A glutamine projected from one helix of FliS, a flagellar secretion chaperone from Burkholderiaceae, into a cluster of polar and aliphatic side chains on the starting minibinder. Around it lay a largely helical site that mixed hydrophobic patches with arginines and glutamates. All structures and binding outcomes described here were predicted by computation, and none was measured in an assay.

Target sequence: MYAAHRAIGAYAQVGVETSVVDASPHRLIAMLFEAARAAISLASAAMQRGDVLVRLRAFDKVISIIGQGLQASLDRERGGEIATQLDTLYDYMLRRLLLANATNDAAILEEVDRLLAPLQEAWSEIGKPGVVAGHLSVVS

Starting binder: MSKKEKKYEKESKERLKELKKVNKIINKALAKLNKAVDEGDEEEIEKNREILIAALRRQLELVIEEKKALEELQ

Structure prediction before any mutation:
């Protein structure tokens, strides 16, 4: 479903230029989901405090993780309809985050977190022993 | 074909049929979400977001069921 080598490259570009931990492709995408949701939580807390600098950095982080990490890692050629659906969903999230940043709207942050939750759960379930990556998603 | 293989084929066909219905729901909800954002219609955004979340979870369930059924056949 996801192109693991694209996730590795995007993850490195999001962070500070340092040594990258060599993790499995599945682990790298899991880390992107975790980081995106953590940055949303930080942005929401910063909004409540009026901490503008932390808010702006957290928004920049979540936007970069979703666009340059998760969306850029999609394998549209092998992922079929599900990859196209995810590409569209990530575009929607980015549009909502840009609006939230411009209007200081914390409700939109919650919306994006609620959309990420089922995707993170799906990614975790695919990597568990006894679950084979979706043959159905590739064929359809 | 064994009994086990025949049961798998029947159940897999039903899961694929349901997956096609779920995928249509996802595509429709995504299209409506993008339109609602363009129009600034927050009520339509909320409605279609809830539809999308439920459909994504159902899609995951079907994929997992198919993967487990295939593993049991082996």
């Amino acid at each position: 479903m996801y192109a693991a080598h694209r996730a590795i490259g995007a993850y490195a570009q999001v962070g500070v230029e340092t040594s990258v931990v060599d993790a499995s492709p599945h682990r790298l995408i899991a880390m992107l989901f975790e980081a995106a949701r953590a940055a949303i939580s930080l942005a929401s807390a910063a909004m409540q405090r009026g901490d503008v600098l932390v808010r702006l950095r957290a928004f920049d982080k979540v936007i970069s993780i979703i666009g340059q990490g998760l969306q850029a890692s999609l394998d549209r050629e092998r992922g079929g309809e599900i990859a196209t659906q995810l590409d569209t969903l990530y575009d929607y999230m980015l549009r909502r985050l840009l609006l939230a940043n411009a209007t200081n709207d914390a409700a939109i942050l919650e919306e994006v977190d609620r959309l990420l939750a089922p995707l993170q759960e799906a990614w975790s379930e695919i990597g568990k022993p006894g679950v084979v990556a979706g043959h159905l998603s590739v064929v359809s | 074909m064994s009994k086990k293989e025949k049961k798998y084929e029947k159940e897999s066909k039903e899961r694929l049929k349901e997956l096609k219905k779920v995928n249509k729901i996802i595509n429709k909800a995504l299209a409506k979400l993008n339109k609602a954002v363009d129009e600034g219609d927050e009520e339509e955004i909320e409605k279609n977001r809830e539809i999308l979340i439920a459909a994504l979870r159902r899609q995951l369930e079907l994929v997992i069921e198919e993967k487990k059924a295939l593993e049991e056949l082996q």

That glutamine was Q85. The binder's first helix ran past it toward Y92 and R95, while the second followed the target from R96 across L115 and P118 to V131. Below, residues numbered 81 or higher belong to the target, and the rest to the binder unless stated. Each mutant was compared with the parent, the best design up to that point.

## Mutant 1: Q59R

Q59, on the second helix, rested against I82 and hydrogen-bonded to Q85. The swap to arginine ranked better, and this mutant became the parent. R59 kept the Q85 bond as the binder shifted, and K67 gained a salt bridge to E125. The longer side chain may have let the helix settle more favorably while still reaching the glutamine.

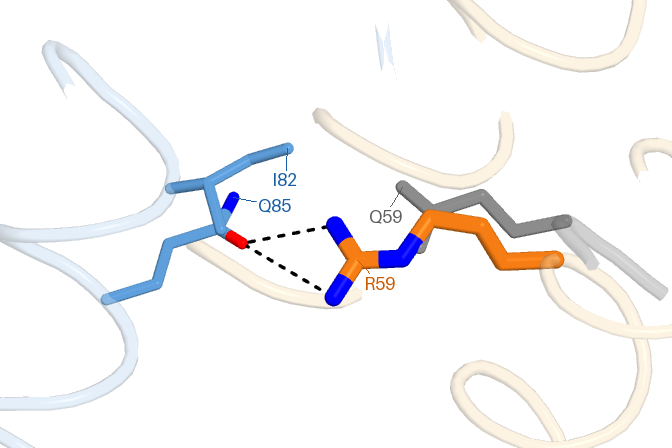
Q59R beside the target's I82 and Q85, with the old side chain in gray, the new one in orange and target residues in blue. Here and below, any dashes link polar atoms that lie close in one sampled model; only those that persist from model to model count as bonds in the text.

## Mutant 2: I26F and L30E

On the first helix, I26 touched Q85, and L30 lay across Q85, T88 and L89. Changing both was predicted to be strongly deleterious. No reliable binding arrangement emerged. Burying a carboxylate where a leucine had been is a plausible cause, though the bulkier F26 could have contributed.

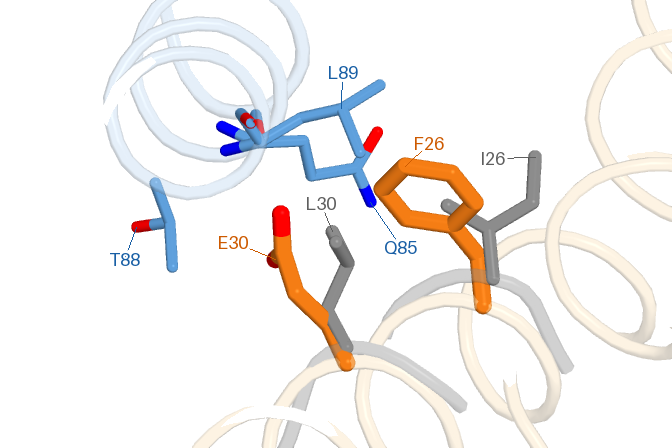
L30E and I26F near Q85, T88 and L89.

## Mutant 3: N27Q and R59Y

N27 hydrogen-bonded to E81 and Q85, and R59 also bonded to Q85. The calculation heavily disfavored the pair of swaps. Q27 merely leaned on Q85, Y59 lay against I82, and the binder moved, breaking the K67–E125 salt bridge. Losing the hydrogen bonds to Q85 from both helices probably mattered.

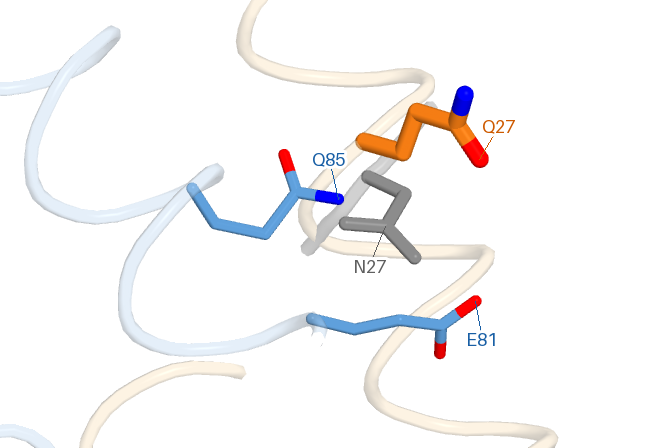
N27Q with E81 and Q85.

## Mutant 4: L60A

L60 sat against E121 and A122. Trimming it to alanine was predicted to be neutral, so the parent was retained. A60 touched P118, and I64 met E121, while the R57–E121 and K67–E125 salt bridges disappeared. Neighboring side chains may have compensated through new packing.

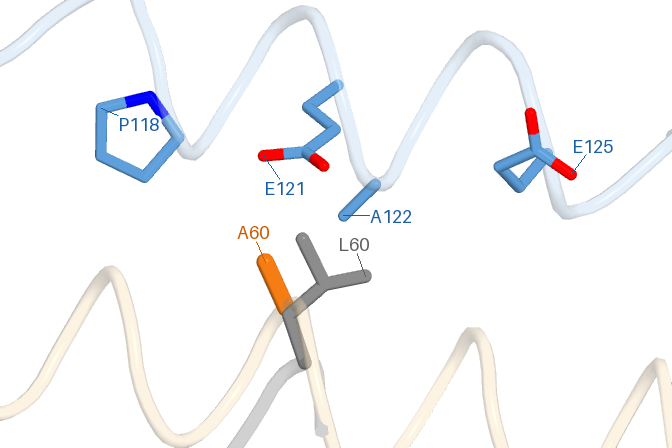
L60A with P118, E121, A122 and E125.

## Mutant 5: L33F and E42L

L33 contacted the ring of Y92, and E42 formed a salt bridge with R96. This mutant was expected to be a much weaker binder, and it could not be placed on the target with confidence. Phenylalanine may have crowded Y92, and leucine could not pair with an arginine's charge, but the two effects were not separated.

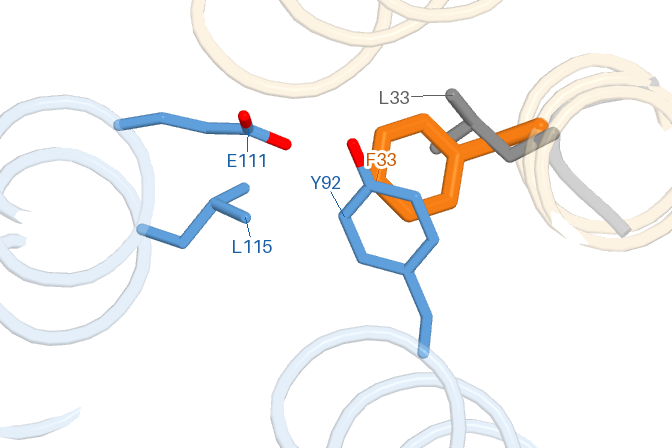
L33F, laid onto the earlier design's pose, with Y92, E111 and L115.

## Mutant 6: I26Y and L70Y

I26 rested on Q85, whereas L70 had no consistent contact with the target. With tyrosine at both positions, the design ranked far worse. Y26 added a hydrogen bond to the backbone of Q85, but L30 lost touch with that residue, and Y70 stayed unengaged. The large ring may have disturbed the fit around L30 by more than its new bond repaid.

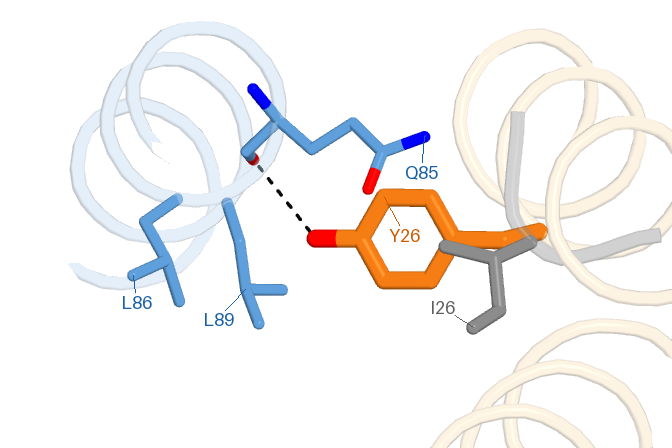
I26Y with Q85, L86 and L89.

## Mutant 7: E9K and N27T

E9 lay outside the interface, and N27 bonded to both E81 and Q85. Together the swaps were predicted to be beneficial, and both entered the parent. T27 kept only the Q85 bond, and the backbone of N23 gained one to Q85 as well. K9 made no steady contact. The compact threonine may have let the helix approach Q85 more closely, although an indirect effect of the charge reversal could not be excluded.

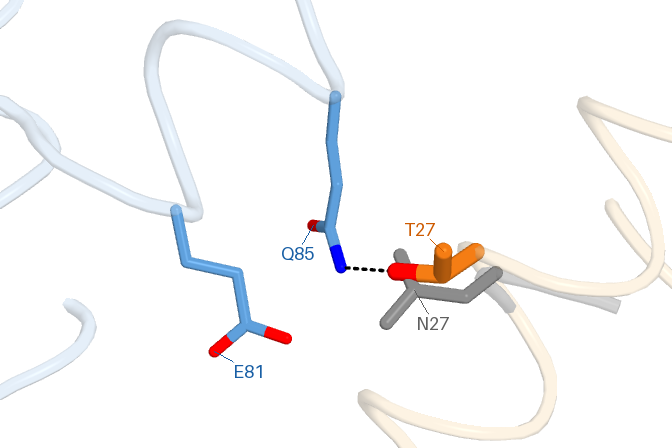
N27T with E81 and Q85.

## Mutant 8: L19A, N34A and E66D

L19 touched the target's A3, N34 hydrogen-bonded to R95, and E66 grazed the target's M1. Shortening all three was predicted to weaken binding greatly. A19 and D66 lost contact, and A34 only brushed R95. The binder also shifted, separating R59 from Q85 and L56 from P118. Several small losses may have added up, despite new contacts between N23 and E81.

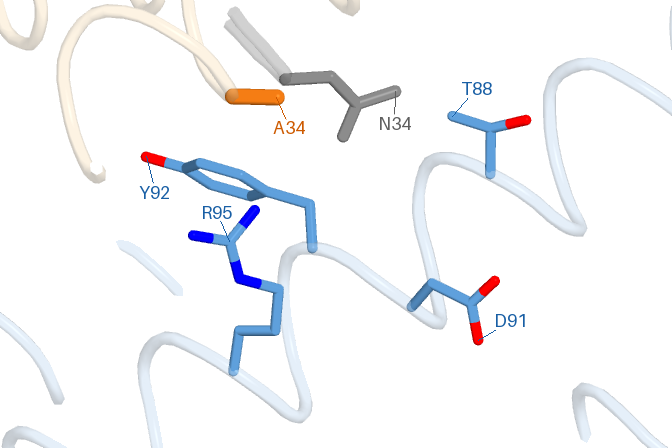
N34A with T88, D91, Y92 and R95.

## Mutant 9: I45W

I45, early in the second helix, packed against R96. Tryptophan here was strongly disfavored by the calculation. W45 still touched R96 and formed hydrogen bonds to Y92 and E111, but the E42–R96 salt bridge and the V37–R95 contact were lost. The indole probably made room for itself at its neighbors' expense.

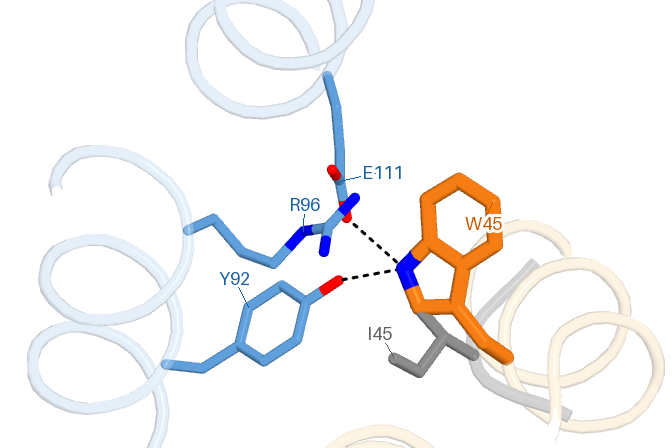
I45W with Y92, R96 and E111.

## Mutant 10: R49N and E50W

R49 paired with E111, despite lying near the like charges of R96 and R114, and E50 paired with R114. The double swap ranked far below the parent and gave no dependable model of the complex. Neither replacement could form a salt bridge, which suggests that charge pairing here was worth more than relief from repulsion. The bulk of W50 was another possible cause.

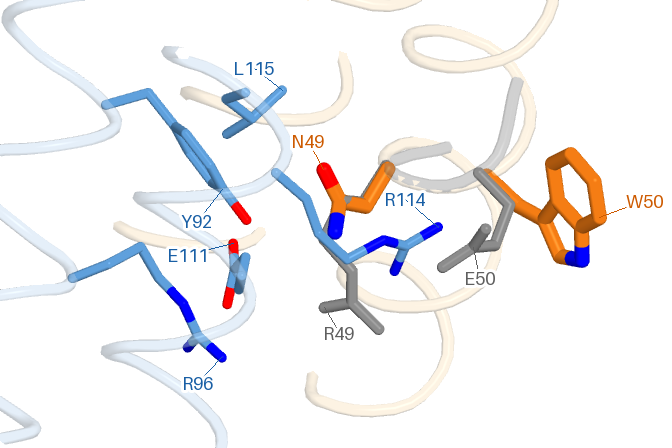
R49N and E50W, laid onto the earlier design's pose, with Y92, R96, E111, R114 and L115.

## Mutant 11: L30Y

L30 covered the patch formed by Q85, T88 and L89. Tyrosine alone at this position was predicted to be highly deleterious, leaving the binder's placement uncertain. A rigid ring with a polar tip was probably a poor fit for a space that suited leucine.

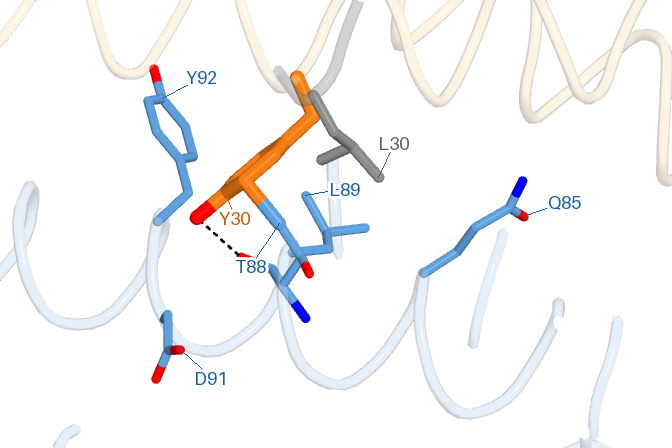
L30Y with Q85, T88, L89, D91 and Y92.

## Mutant 12: V37D, R57Y and V63F

V37 touched Y92 and R95, R57 lay on P118 and paired with E121, and V63 scarcely reached I126. The calculation favored the combination, and all three swaps were carried forward. D37 stayed against Y92 and formed salt bridges with R95 and R96. Y57 kept the P118 contact without the salt bridge, F63 spread over E125, I126 and V131, and L56 gained L119. An acid facing adjacent arginines and a ring filling spare room both made chemical sense, but no swap could be credited alone.

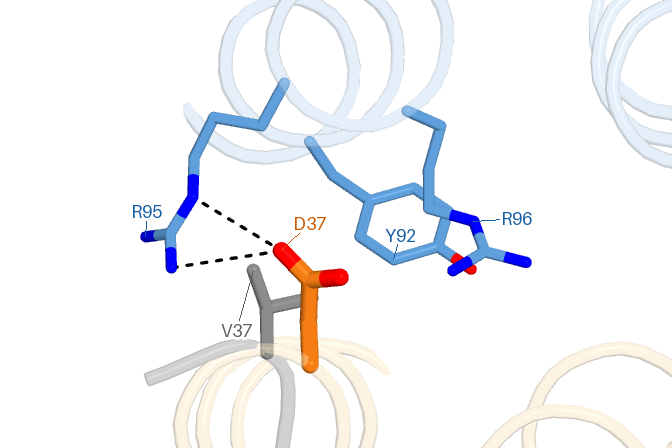
V37D with Y92, R95 and R96.

## Mutant 13: L56M

L56 packed against P118 and L119. Methionine left the ranking about the same and was not adopted. M56 kept P118 and traded L119 for L89, while the I45–R96 and L52–L115 contacts lapsed. A flexible hydrophobic side chain of similar size seemed able to do much the same job.

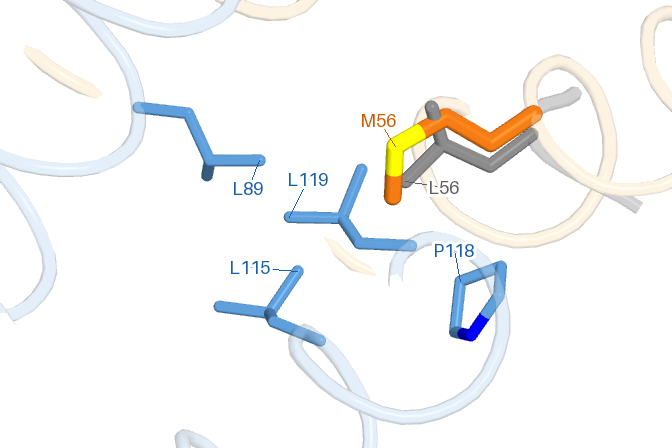
L56M with L89, L115, P118 and L119.

## Mutant 14: L56M and L60A

In the parent, L56 met P118 and L119, and L60 spanned E121, A122 and E125. The two swaps together were predicted to weaken binding. M56 reached L89, L115, P118 and L119, but A60 touched only A122. The binder shifted and lost the L30–T88, I45–R96 and F63–E125 contacts. Altering side chains a helical turn apart may have removed too much support at once.

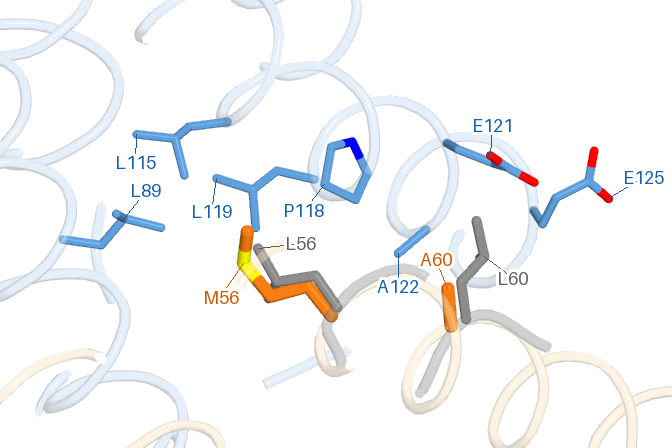
L56M and L60A with L89, L115, P118, L119, E121, A122 and E125.

## Mutant 15: L60A

The leucine spanning E121, A122 and E125 was next shortened by itself, this time in the parent carrying F63. The predicted effect was neutral, and L60 stayed. A60 retained only A122, and F63 lost E125. Since L56M and L60A were each tolerated singly, the cost in mutant 14 appeared to come from combining them.

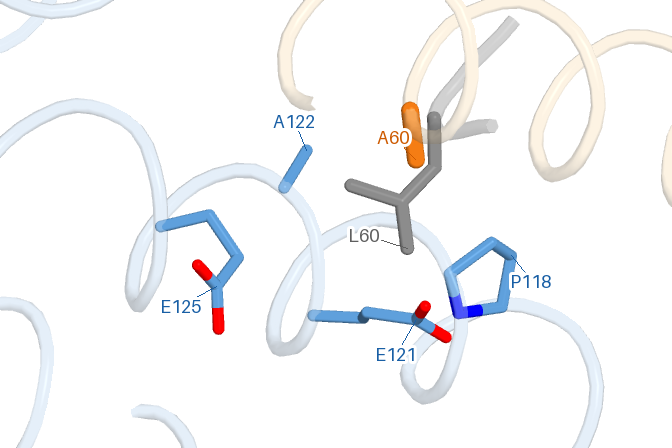
L60A with P118, E121, A122 and E125.

## Mutant 16: N23K

N23 hydrogen-bonded to Q85 through its backbone. The lysine mutant was expected to bind far more weakly. That bond survived and no other contact changed, so the contacts offered no explanation.

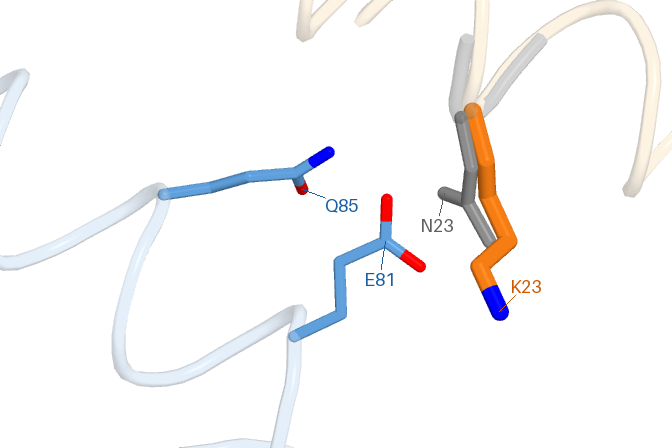
N23K with E81 and Q85.

## Mutant 17: L30S and L56I

L30 lay on Q85, T88 and L89, and L56 on P118 and L119. Replacing both leucines ranked much worse, with no trustworthy pose. Serine would have left the L30 patch poorly covered, consistent with the sensitivity of that position, although beta-branched I56 might also have fitted badly.

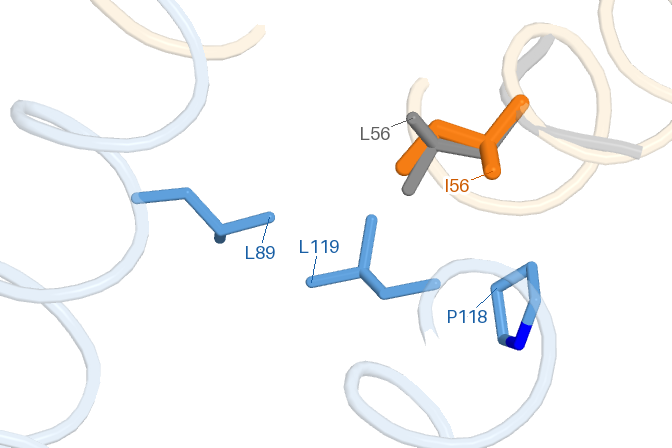
L56I, laid onto the earlier design's pose, with L89, P118 and L119.

## Mutant 18: L30Y and F63L

L30 occupied its patch beside Q85, while F63 covered E125, I126 and V131. The calculation strongly disfavored this mutant and settled on no clear binding mode. L30Y alone had done the same in an earlier parent, so little could be inferred about F63L.

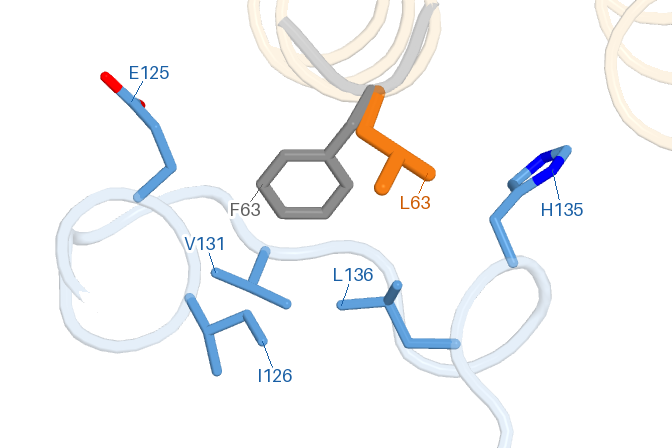
F63L, laid onto the earlier design's pose, with E125, I126, V131, H135 and L136.

## Mutant 19: Y8R and I53K

Y8 made no lasting target contact, and I53 rested against R114 and L115. These swaps were predicted to weaken binding sharply. R8 remained away from the target, while K53 lost L115 and placed its positive charge near R114. Repulsion and lost hydrophobic packing were the likeliest causes, though Y8R might have affected the binder's own fold.

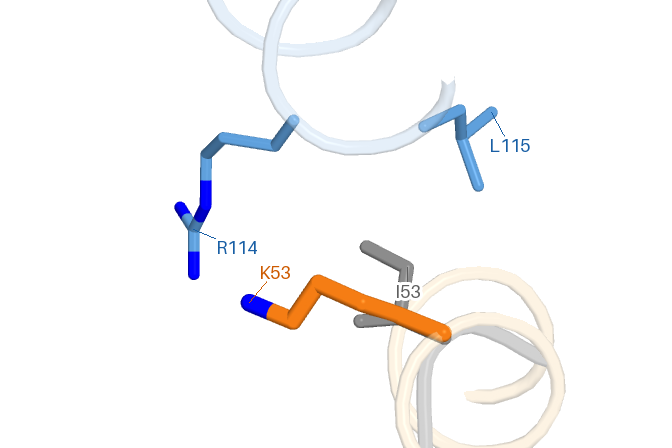
I53K with R114 and L115.

## The final design and the site's preferences

Mutant 12 was the best design overall, carrying E9K, N27T, V37D, R57Y, Q59R and V63F. It ranked far better than the start, and its interface was predicted with confidence.

Final binder: MSKKEKKYKKESKERLKELKKVNKIITKALAKLNKADDEGDEEEIEKNREILIAALYRRLELFIEEKKALEELQ

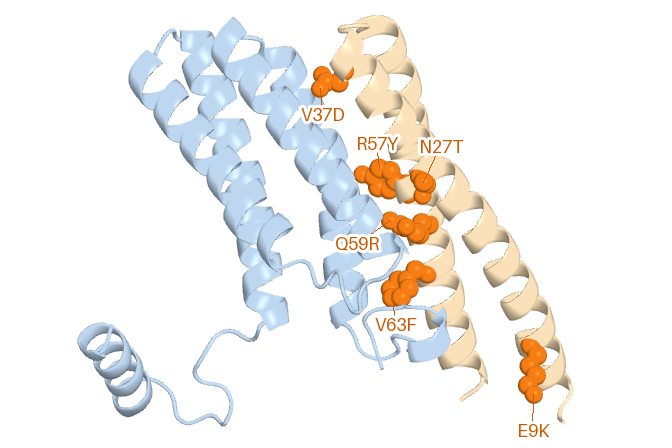
The whole final complex, with the target in pale blue, the binder in pale orange and side chains that differ from the start as orange spheres.

The predictions favored surrounding Q85 with hydrogen-bond partners, namely T27, R59 and the backbone of N23, with aliphatic I26 and L30 alongside. Every mutant that replaced L30 ranked far worse, as did those with an aromatic residue at 26, though only L30Y was tested alone. Lysine at 23 was also disfavored.

The best design met the target's charges with their opposites: acids at 37 and 42 for R95 and R96, R49 for E111, E50 for R114, and K67 for E125. Between these, the calculations favored modest hydrophobic side chains, with L33 on Y92, I45 on R96, I53 on L115 and L56 on P118 and L119. Aromatic rings were accommodated farther along, at 57 over P118 and at 63 against I126 and V131. Position 56 tolerated methionine and position 60 alanine, but not together.

The changes to avoid, on these predictions, were added bulk at 30 or 45 and, less certainly, at 26 or 33, a positive charge at 53, and removal of the Q85 hydrogen bonds or the salt bridges at 49 and 50.